Biochemist: The target is a calponin-homology (CH) domain-containing protein from Protostomia.

Target sequence: QNVNVTNFSSSWNDGMAFCAIVHHFLPNSFDYTSLDPQNTRHNFTLAFDIAEKQASIPRLLDVEDMVMMKNPDWKCVFMYVESMYRAFMINKTHQLVSTSPPPSSSSSS

Starting minibinder: QSLFLKLMGALELERHIFYPKGPAGERAFARMAVGEFERFLDAVDLSDPALRREMFAYFDRNSNDPTIQALRAALERRLQ

Computed backbone of the complex, before any changes:
């Protein structure tokens, strides 16, 4: 189902747009068609966890803050969306992290 | 990264994911992008010449993109 993103605030308040982005770049990480827009905590948790673990995207948004706010702060939202842009489209860290090395067992890259 | 460049990167991801390719998708994206840019302009200090210089430099680098042309027009309207 299409997600209608028209702003950086209310369009993101159920977490479905974040899940759509993550699924676009990581289609095997979860079943997008099983998501329920009403299950907002689940949607935020799923998207932020996968983005962090599989694409090294920092958790700039807190799930509980997003759930509590009817209209999330659009500045915070677009900063997080930009971090996804940088990771997924520029650095492509999701393609490197999913195949590869322990994060910090040594100081090498 | 300045707040302006972060907004531009976020808009590019939205263009990529949520807007179909082709003239109708590009028009819809441009309308959304202008709206979000106008919210950004409401939130920043437009009297800051470094910010204005940064924005116009970005628009000059991307001047063939109709969305960027629309953003430039929105900024020019605000500065009148």
């Amino acid at each position: 189902q299409n997600v209608n993103v028209t702003n950086f605030s209310s369009s993101w308040n159920d977490g479905m747009a974040f899940c759509a982005i993550v699924h676009h770049f990581l289609p095997n990480s979860f079943d997008y068609t099983s998501l329920d827009p009403q299950n907002t905590r689940h949607n935020f948790t799923l998207a932020f966890d996968i983005a962090e673990k599989q694409a090294s995207i920092p958790r700039l948004l807190d799930v509980e803050d997003m759930v509590m706010m009817k209209n999330p702060d659009w500045k915070c939202v677009f900063m997080y969306v930009e971090s996804m842009y940088r990771a997924f489209m520029i650095n492509k860290t999701h393609q490197l992290v999913s195949t590869s090395p322990p994060p910090s067992s040594s100081s090498s890259s | 990264q300045s707040l302006f460049l972060k907004l531009m990167g976020a808009l590019e991801l939205e263009r990529h994911i949520f807007y179909p390719k082709g003239p109708a998708g590009e028009r819809a994206f441009a309308r959304m992008a202008v709206g979000e840019f106008e919210r950004f302009l409401d939130a920043v200090d437009l009297s800051d010449p470094a910010l204005r210089r940064e924005m116009f430099a970005y628009f000059d680098r991307n001047s063939n993109d109709p969305t960027i042309q629309a953003l430039r027009a929105a900024l020019e309207r605000r500065l009148q």

Structural biologist: Every structure and every gain, loss or unchanged outcome here is computed, not measured.

Biochemist: What does R39N do in the binder's second helix?

Structural biologist: Predicted binding is weaker. Asn39 still touches the target's Trp74, as Arg39 does, but arginine's long chain and flat, charged tip may suit the aromatic ring better.

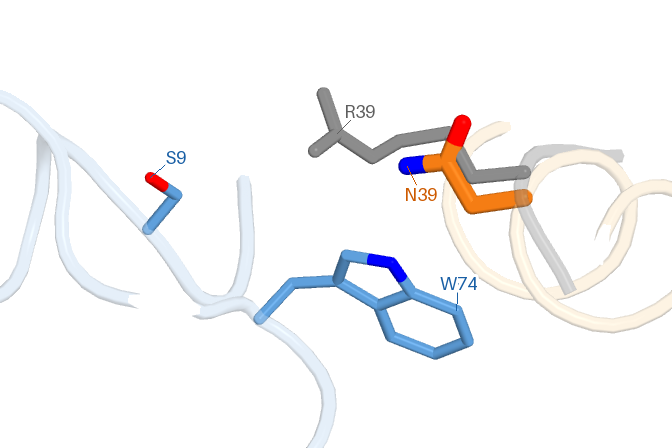
R39N near target Ser9 and Trp74, with the old side chain gray, the new one orange and target residues blue. Throughout, dashed lines are the polar contacts of just the one model drawn; some don't hold up in repeat predictions, and the text doesn't count them.

Biochemist: And Y19H, in the binder's loop?

Structural biologist: It is predicted to bind far worse. Tyr19 hydrogen-bonds to the backbone of target Val5, whereas the variant has no reliable placement. Histidine may be too short to make that bond.

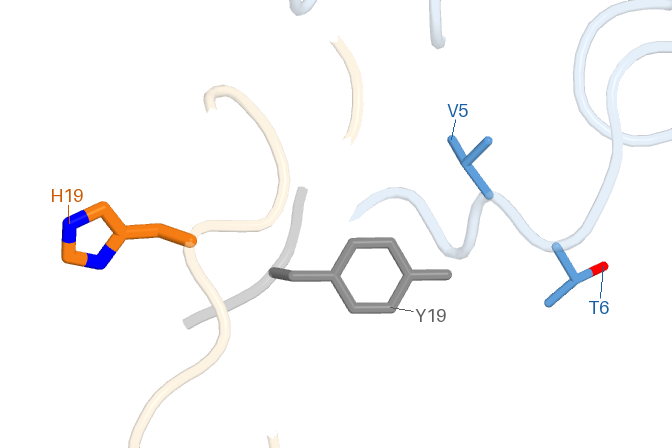
Y19H overlaid on the parent's pose, with target Val5 and Thr6.

Biochemist: How does the charge reversal E36R fare?

Structural biologist: Predicted binding falls sharply, and the binding mode becomes uncertain. The binder's Glu36 lies against target Asn7 and Phe8 and hydrogen-bonds to the Phe8 backbone. Arginine probably cannot replace a carboxylate as the acceptor there.

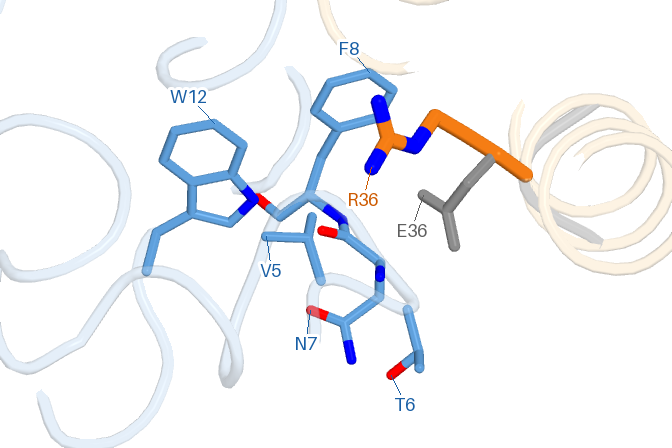
E36R on the parent's pose, beside target Asn7, Phe8 and Trp12.

Biochemist: F18Y adds only a hydroxyl. What happens?

Structural biologist: The variant is expected to be a much weaker binder, with no dependable pose. The binder's Phe18 nestles among target Val3, Val5, Ala17, Ala20 and Ile21, a nonpolar pocket that seems to offer a hydroxyl neither room nor a partner.

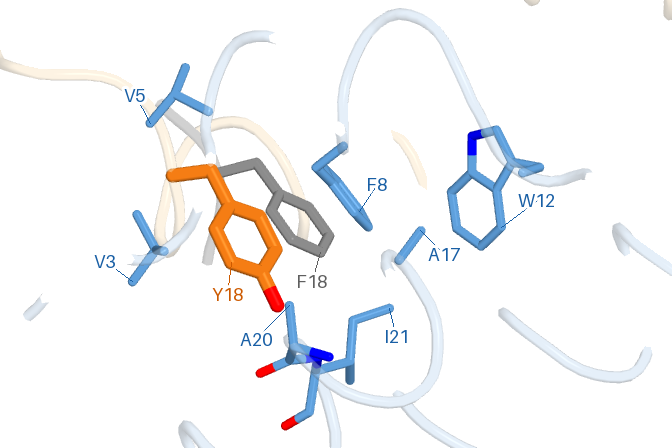
F18Y among target Val3, Val5, Ala17, Ala20 and Ile21.

Biochemist: What about K6Y, in the first helix?

Structural biologist: It is predicted to be very damaging. The binder's Lys6 rests against target Glu82, and the variant cannot be placed with confidence. A flexible, positive chain plausibly suits that acidic neighbor better than a bulky ring.

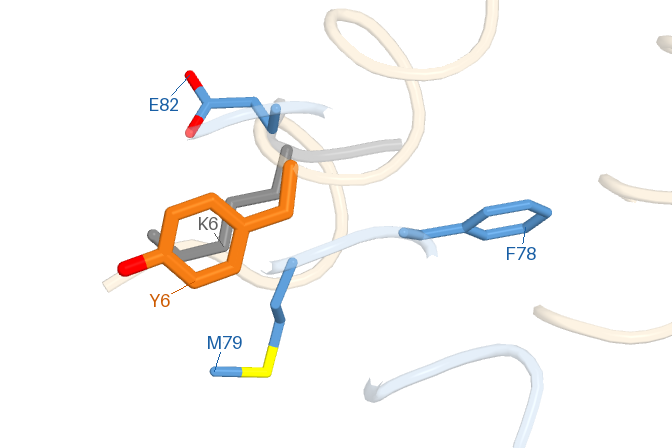
K6Y beside target Phe78, Met79 and Glu82.

Biochemist: What comes of L13T?

Structural biologist: Predicted binding is far weaker, without a settled complex. The binder's Leu13 reaches target Ile21, Phe25, Val81, Met84, Tyr85 and Met89. Smaller, more polar threonine would likely leave this hydrophobic pocket underfilled.

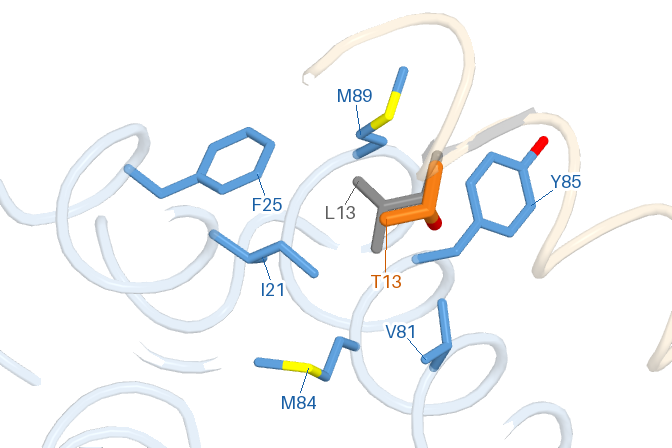
L13T set onto the parent's pose, among target Ile21, Phe25, Val81, Met84, Tyr85 and Met89.

Biochemist: G9L puts a side chain where there is none. How does it do?

Structural biologist: It is predicted to diminish binding greatly. The binder's Gly9 only grazes target Glu82 and Tyr85, and the leucine variant has no clear pose. A branched, greasy group may sit poorly beside the charged glutamate.

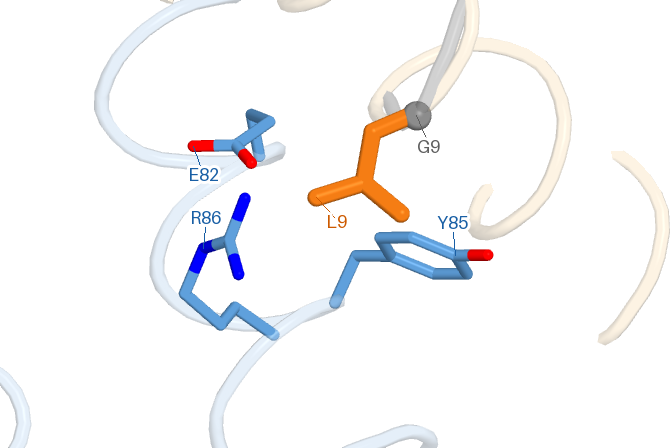
G9L superimposed on the parent's pose, near target Glu82, Tyr85 and Arg86.

Biochemist: The next step combines L7F, R15K and M32F. What is the result?

Structural biologist: The combination is predicted to bind worse. The binder's Phe7 keeps leucine's contacts with target Phe8 and Phe78, and position 15 has no lasting contact either way. Phe32 extends methionine's contact with target Thr6 to Val5, Asn7 and Phe8, but the binder's Glu14 loses target Phe8 and Trp12. The new packing may displace the old, though no single mutation can be blamed.

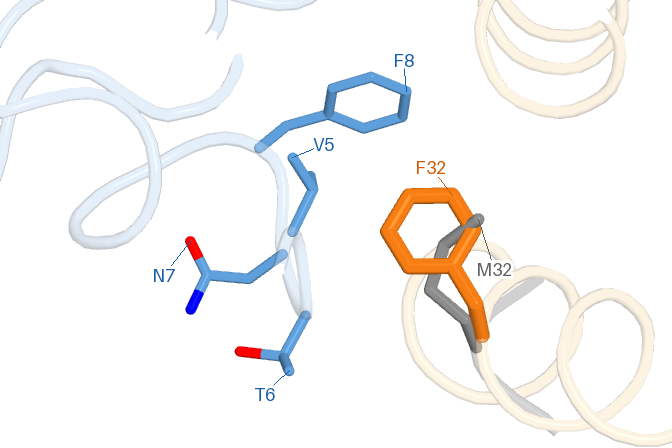
M32F against target Val5, Thr6, Asn7 and Phe8.

Biochemist: And L3F, E12L and L13F together?

Structural biologist: Predicted binding is weaker. The binder's Phe3 adds target Met79 to its Phe78 contact, and Phe13 keeps leucine's partners. However, Leu12 loses glutamate's contact with target Tyr85, and the binder's Ala10 loses target Val81. The larger rings might shift the helix, but the effects cannot be separated.

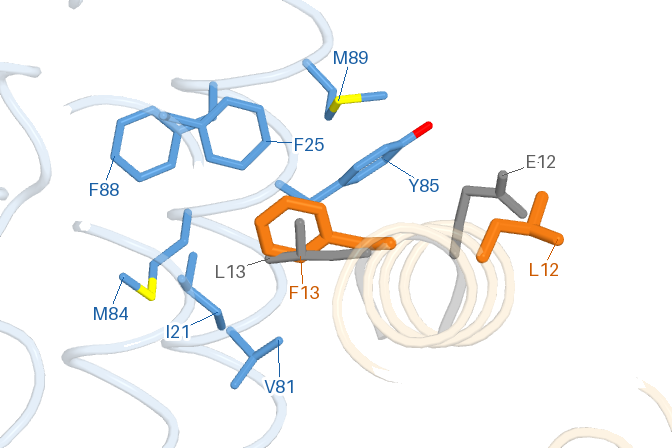
L13F and E12L, with target residues including Phe25, Val81, Tyr85 and Met89.

Biochemist: What does L3E do by itself?

Structural biologist: It is predicted to be severely damaging, leaving the pose in doubt. The binder's Leu3 leans on target Phe78, and a carboxylate is presumably a poor partner for that ring.

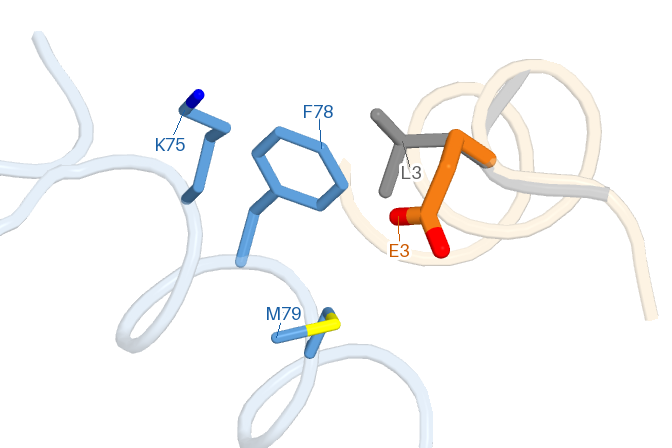
L3E placed on the parent's pose, near target Lys75, Phe78 and Met79.

Biochemist: Back at binder position 39, how does R39H compare?

Structural biologist: It is expected to be a weaker binder than the parent. Histidine scarcely brushes target Trp74, so a ring apparently does not substitute for arginine's reach.

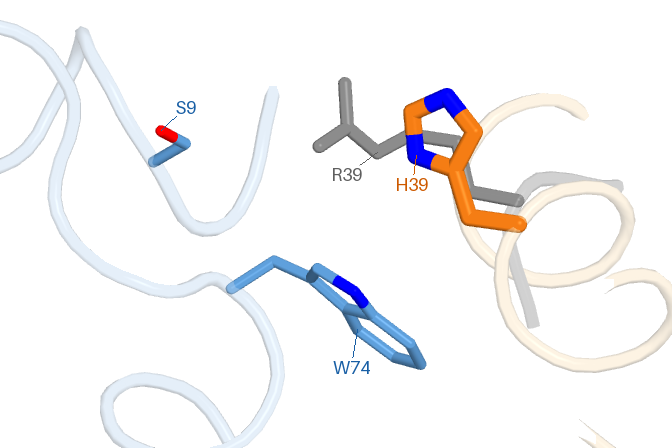
R39H near target Ser9 and Trp74.

Biochemist: And the nonpolar R39V?

Structural biologist: This too is predicted to diminish binding, although valine keeps the contact with target Trp74. Taken with asparagine and histidine, it suggests that arginine's length or charge matters more than simply touching the ring.

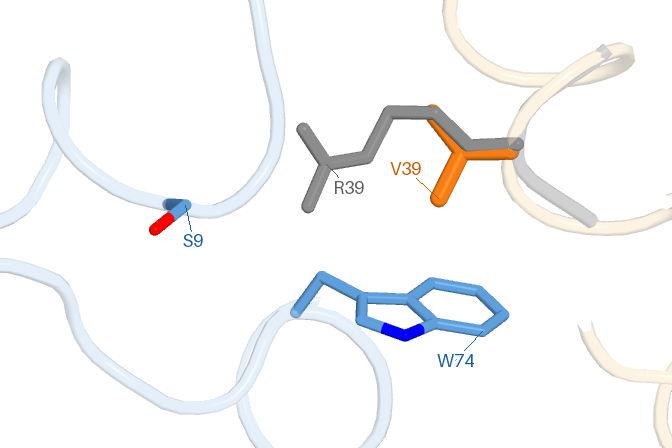
R39V beside target Ser9 and Trp74.

Biochemist: What happens with Y19G?

Structural biologist: Predicted binding is much weaker, with no trustworthy pose. Glycine removes the side chain altogether and may loosen the binder's loop. As with histidine, losing the hydrogen bond to target Val5 is a plausible cause.

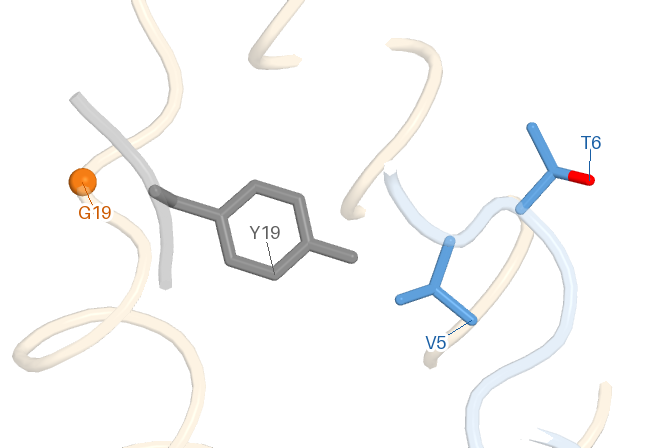
Y19G with target Val5 and Thr6.

Biochemist: How about L7F, G9R and I17V in one step?

Structural biologist: The set is predicted to boost binding, and it becomes the parent. Unlike glycine, the binder's Arg9 packs against target Glu82 and Tyr85 and forms a salt bridge with Glu82, despite the like charge of target Arg86 nearby. Phe7 retains target Phe8 and Phe78, while Val17 retains target Ile21, His24 and Phe25. Elsewhere, the binder's His16 gains target Phe25, and its Phe40 gains target Phe78. The salt bridge is an appealing explanation, but the credit belongs to the set.

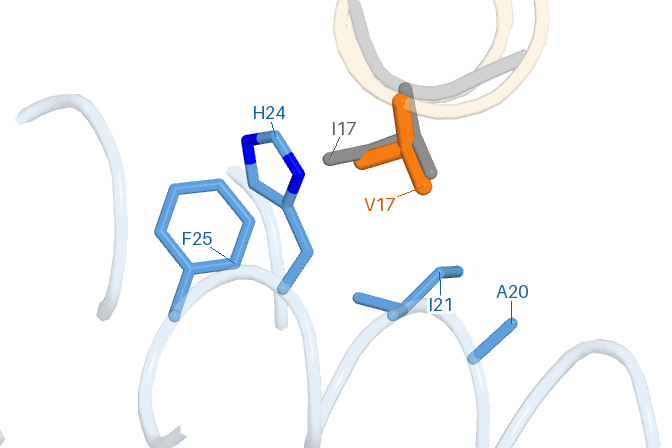
I17V beside target Ala20, Ile21, His24 and Phe25.

Biochemist: What does E36I do to this parent?

Structural biologist: It is predicted to bind worse. Isoleucine still touches target Asn7 and Phe8 but gives up the backbone hydrogen bond. The binder's Phe7 also loses target Phe8, and its Glu14 loses target Trp12. Together with E36R, this suggests that the bond helps hold the target's loop against the binder.

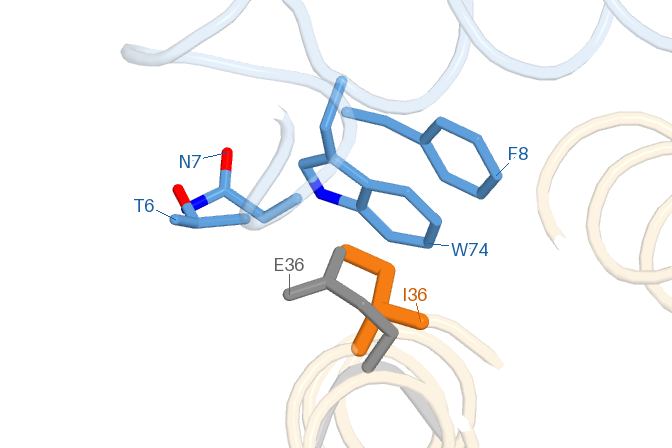
E36I near target Thr6, Asn7, Phe8 and Trp74.

Biochemist: R9K keeps the positive charge. How does it fare?

Structural biologist: It is expected to be a far weaker binder, with no convincing placement. Charge alone seems insufficient. Arginine's broad tip may pair with target Glu82 while lying against Tyr85 in a way that neither lysine nor leucine can, though that does not explain why glycine is accommodated.

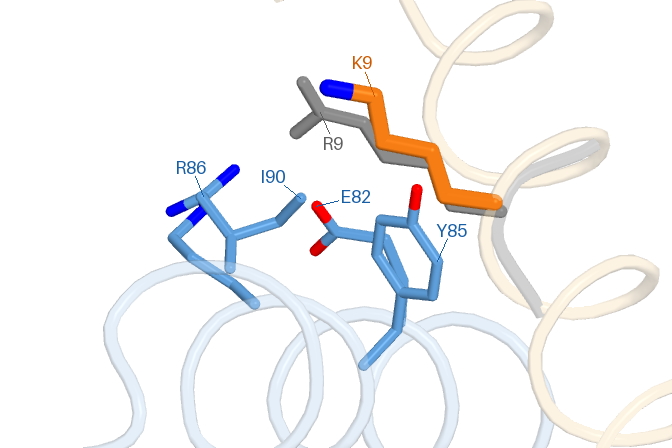
R9K with target Glu82, Tyr85, Arg86 and Ile90.

Biochemist: And A24E, in the binder's second helix?

Structural biologist: It is predicted to be advantageous and is carried forward. Neither alanine nor glutamate makes a persistent contact with the target, so the contacts do not explain the gain.

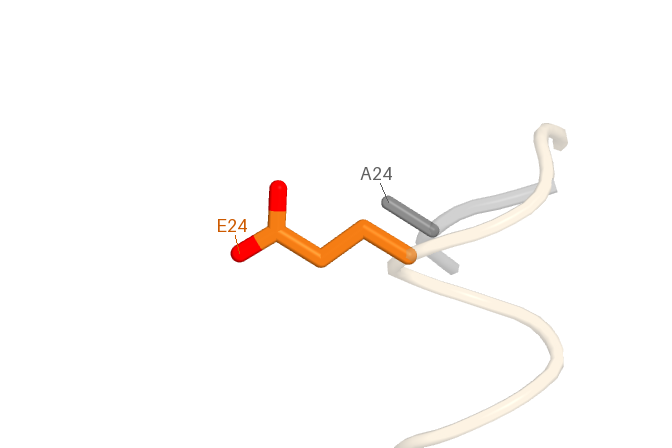
A24E, with no target residue close enough to be drawn.

Biochemist: What about E14V, in the first helix?

Structural biologist: Predicted binding is much stronger, and the mutation is kept. Valine touches target Val5, Phe8 and Trp12, just as the parent's glutamate does, and the binder's Met32 gains target Asn7 and Phe8. The likely benefit is replacing a charge in a hydrophobic patch with a compact nonpolar group: the neighbors are the same, but the chemistry fits better.

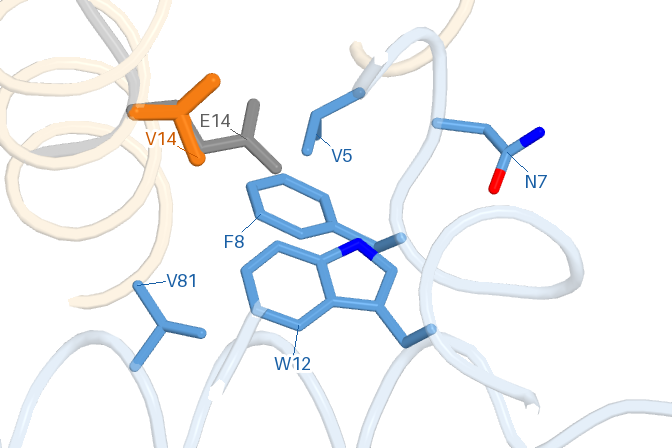
E14V among target Val5, Asn7, Phe8, Trp12 and Val81.

Biochemist: Which design comes out best overall?

Structural biologist: The one carrying L7F, G9R, E14V, I17V and A24E. It is predicted to bind far better than the starting design, and its interface is modelled with confidence.

Final sequence: QSLFLKFMRALELVRHVFYPKGPEGERAFARMAVGEFERFLDAVDLSDPALRREMFAYFDRNSNDPTIQALRAALERRLQ

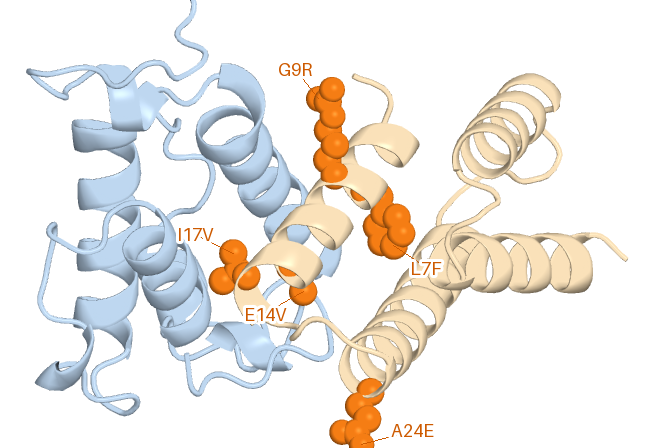
The final complex, with the target pale blue, the binder pale orange and side chains that differ from the start as orange spheres.

Biochemist: So what does this target want from a binder?

Structural biologist: The predictions favor a well-fitted nonpolar face on the first helix. The binder's Leu13 occupies the pocket around target Phe25 and Met84, Phe18 the one around Ala17 and Ile21, and Val14 the patch around Phe8 and Trp12. The binder's Leu3 and Phe7 cover target Phe78, and its Val17 meets target Ile21 and Phe25, although the choices at 7 and 17 are never assessed alone.

Around that face, the predictions favor specific polar partners: binder Tyr19 and Glu36 for the backbone of target Val5 and Phe8, Lys6 and Arg9 beside target Glu82, and Arg39 against target Trp74. Glutamate at binder position 24 is also favored, for reasons that remain unclear.

They disfavor charge at binder positions 3 and 14, a small polar residue at 13, a hydroxyl on the ring at 18, tyrosine at 6, leucine or lysine at 9, shorter side chains at 39, and giving up either hydrogen bond to the target's backbone.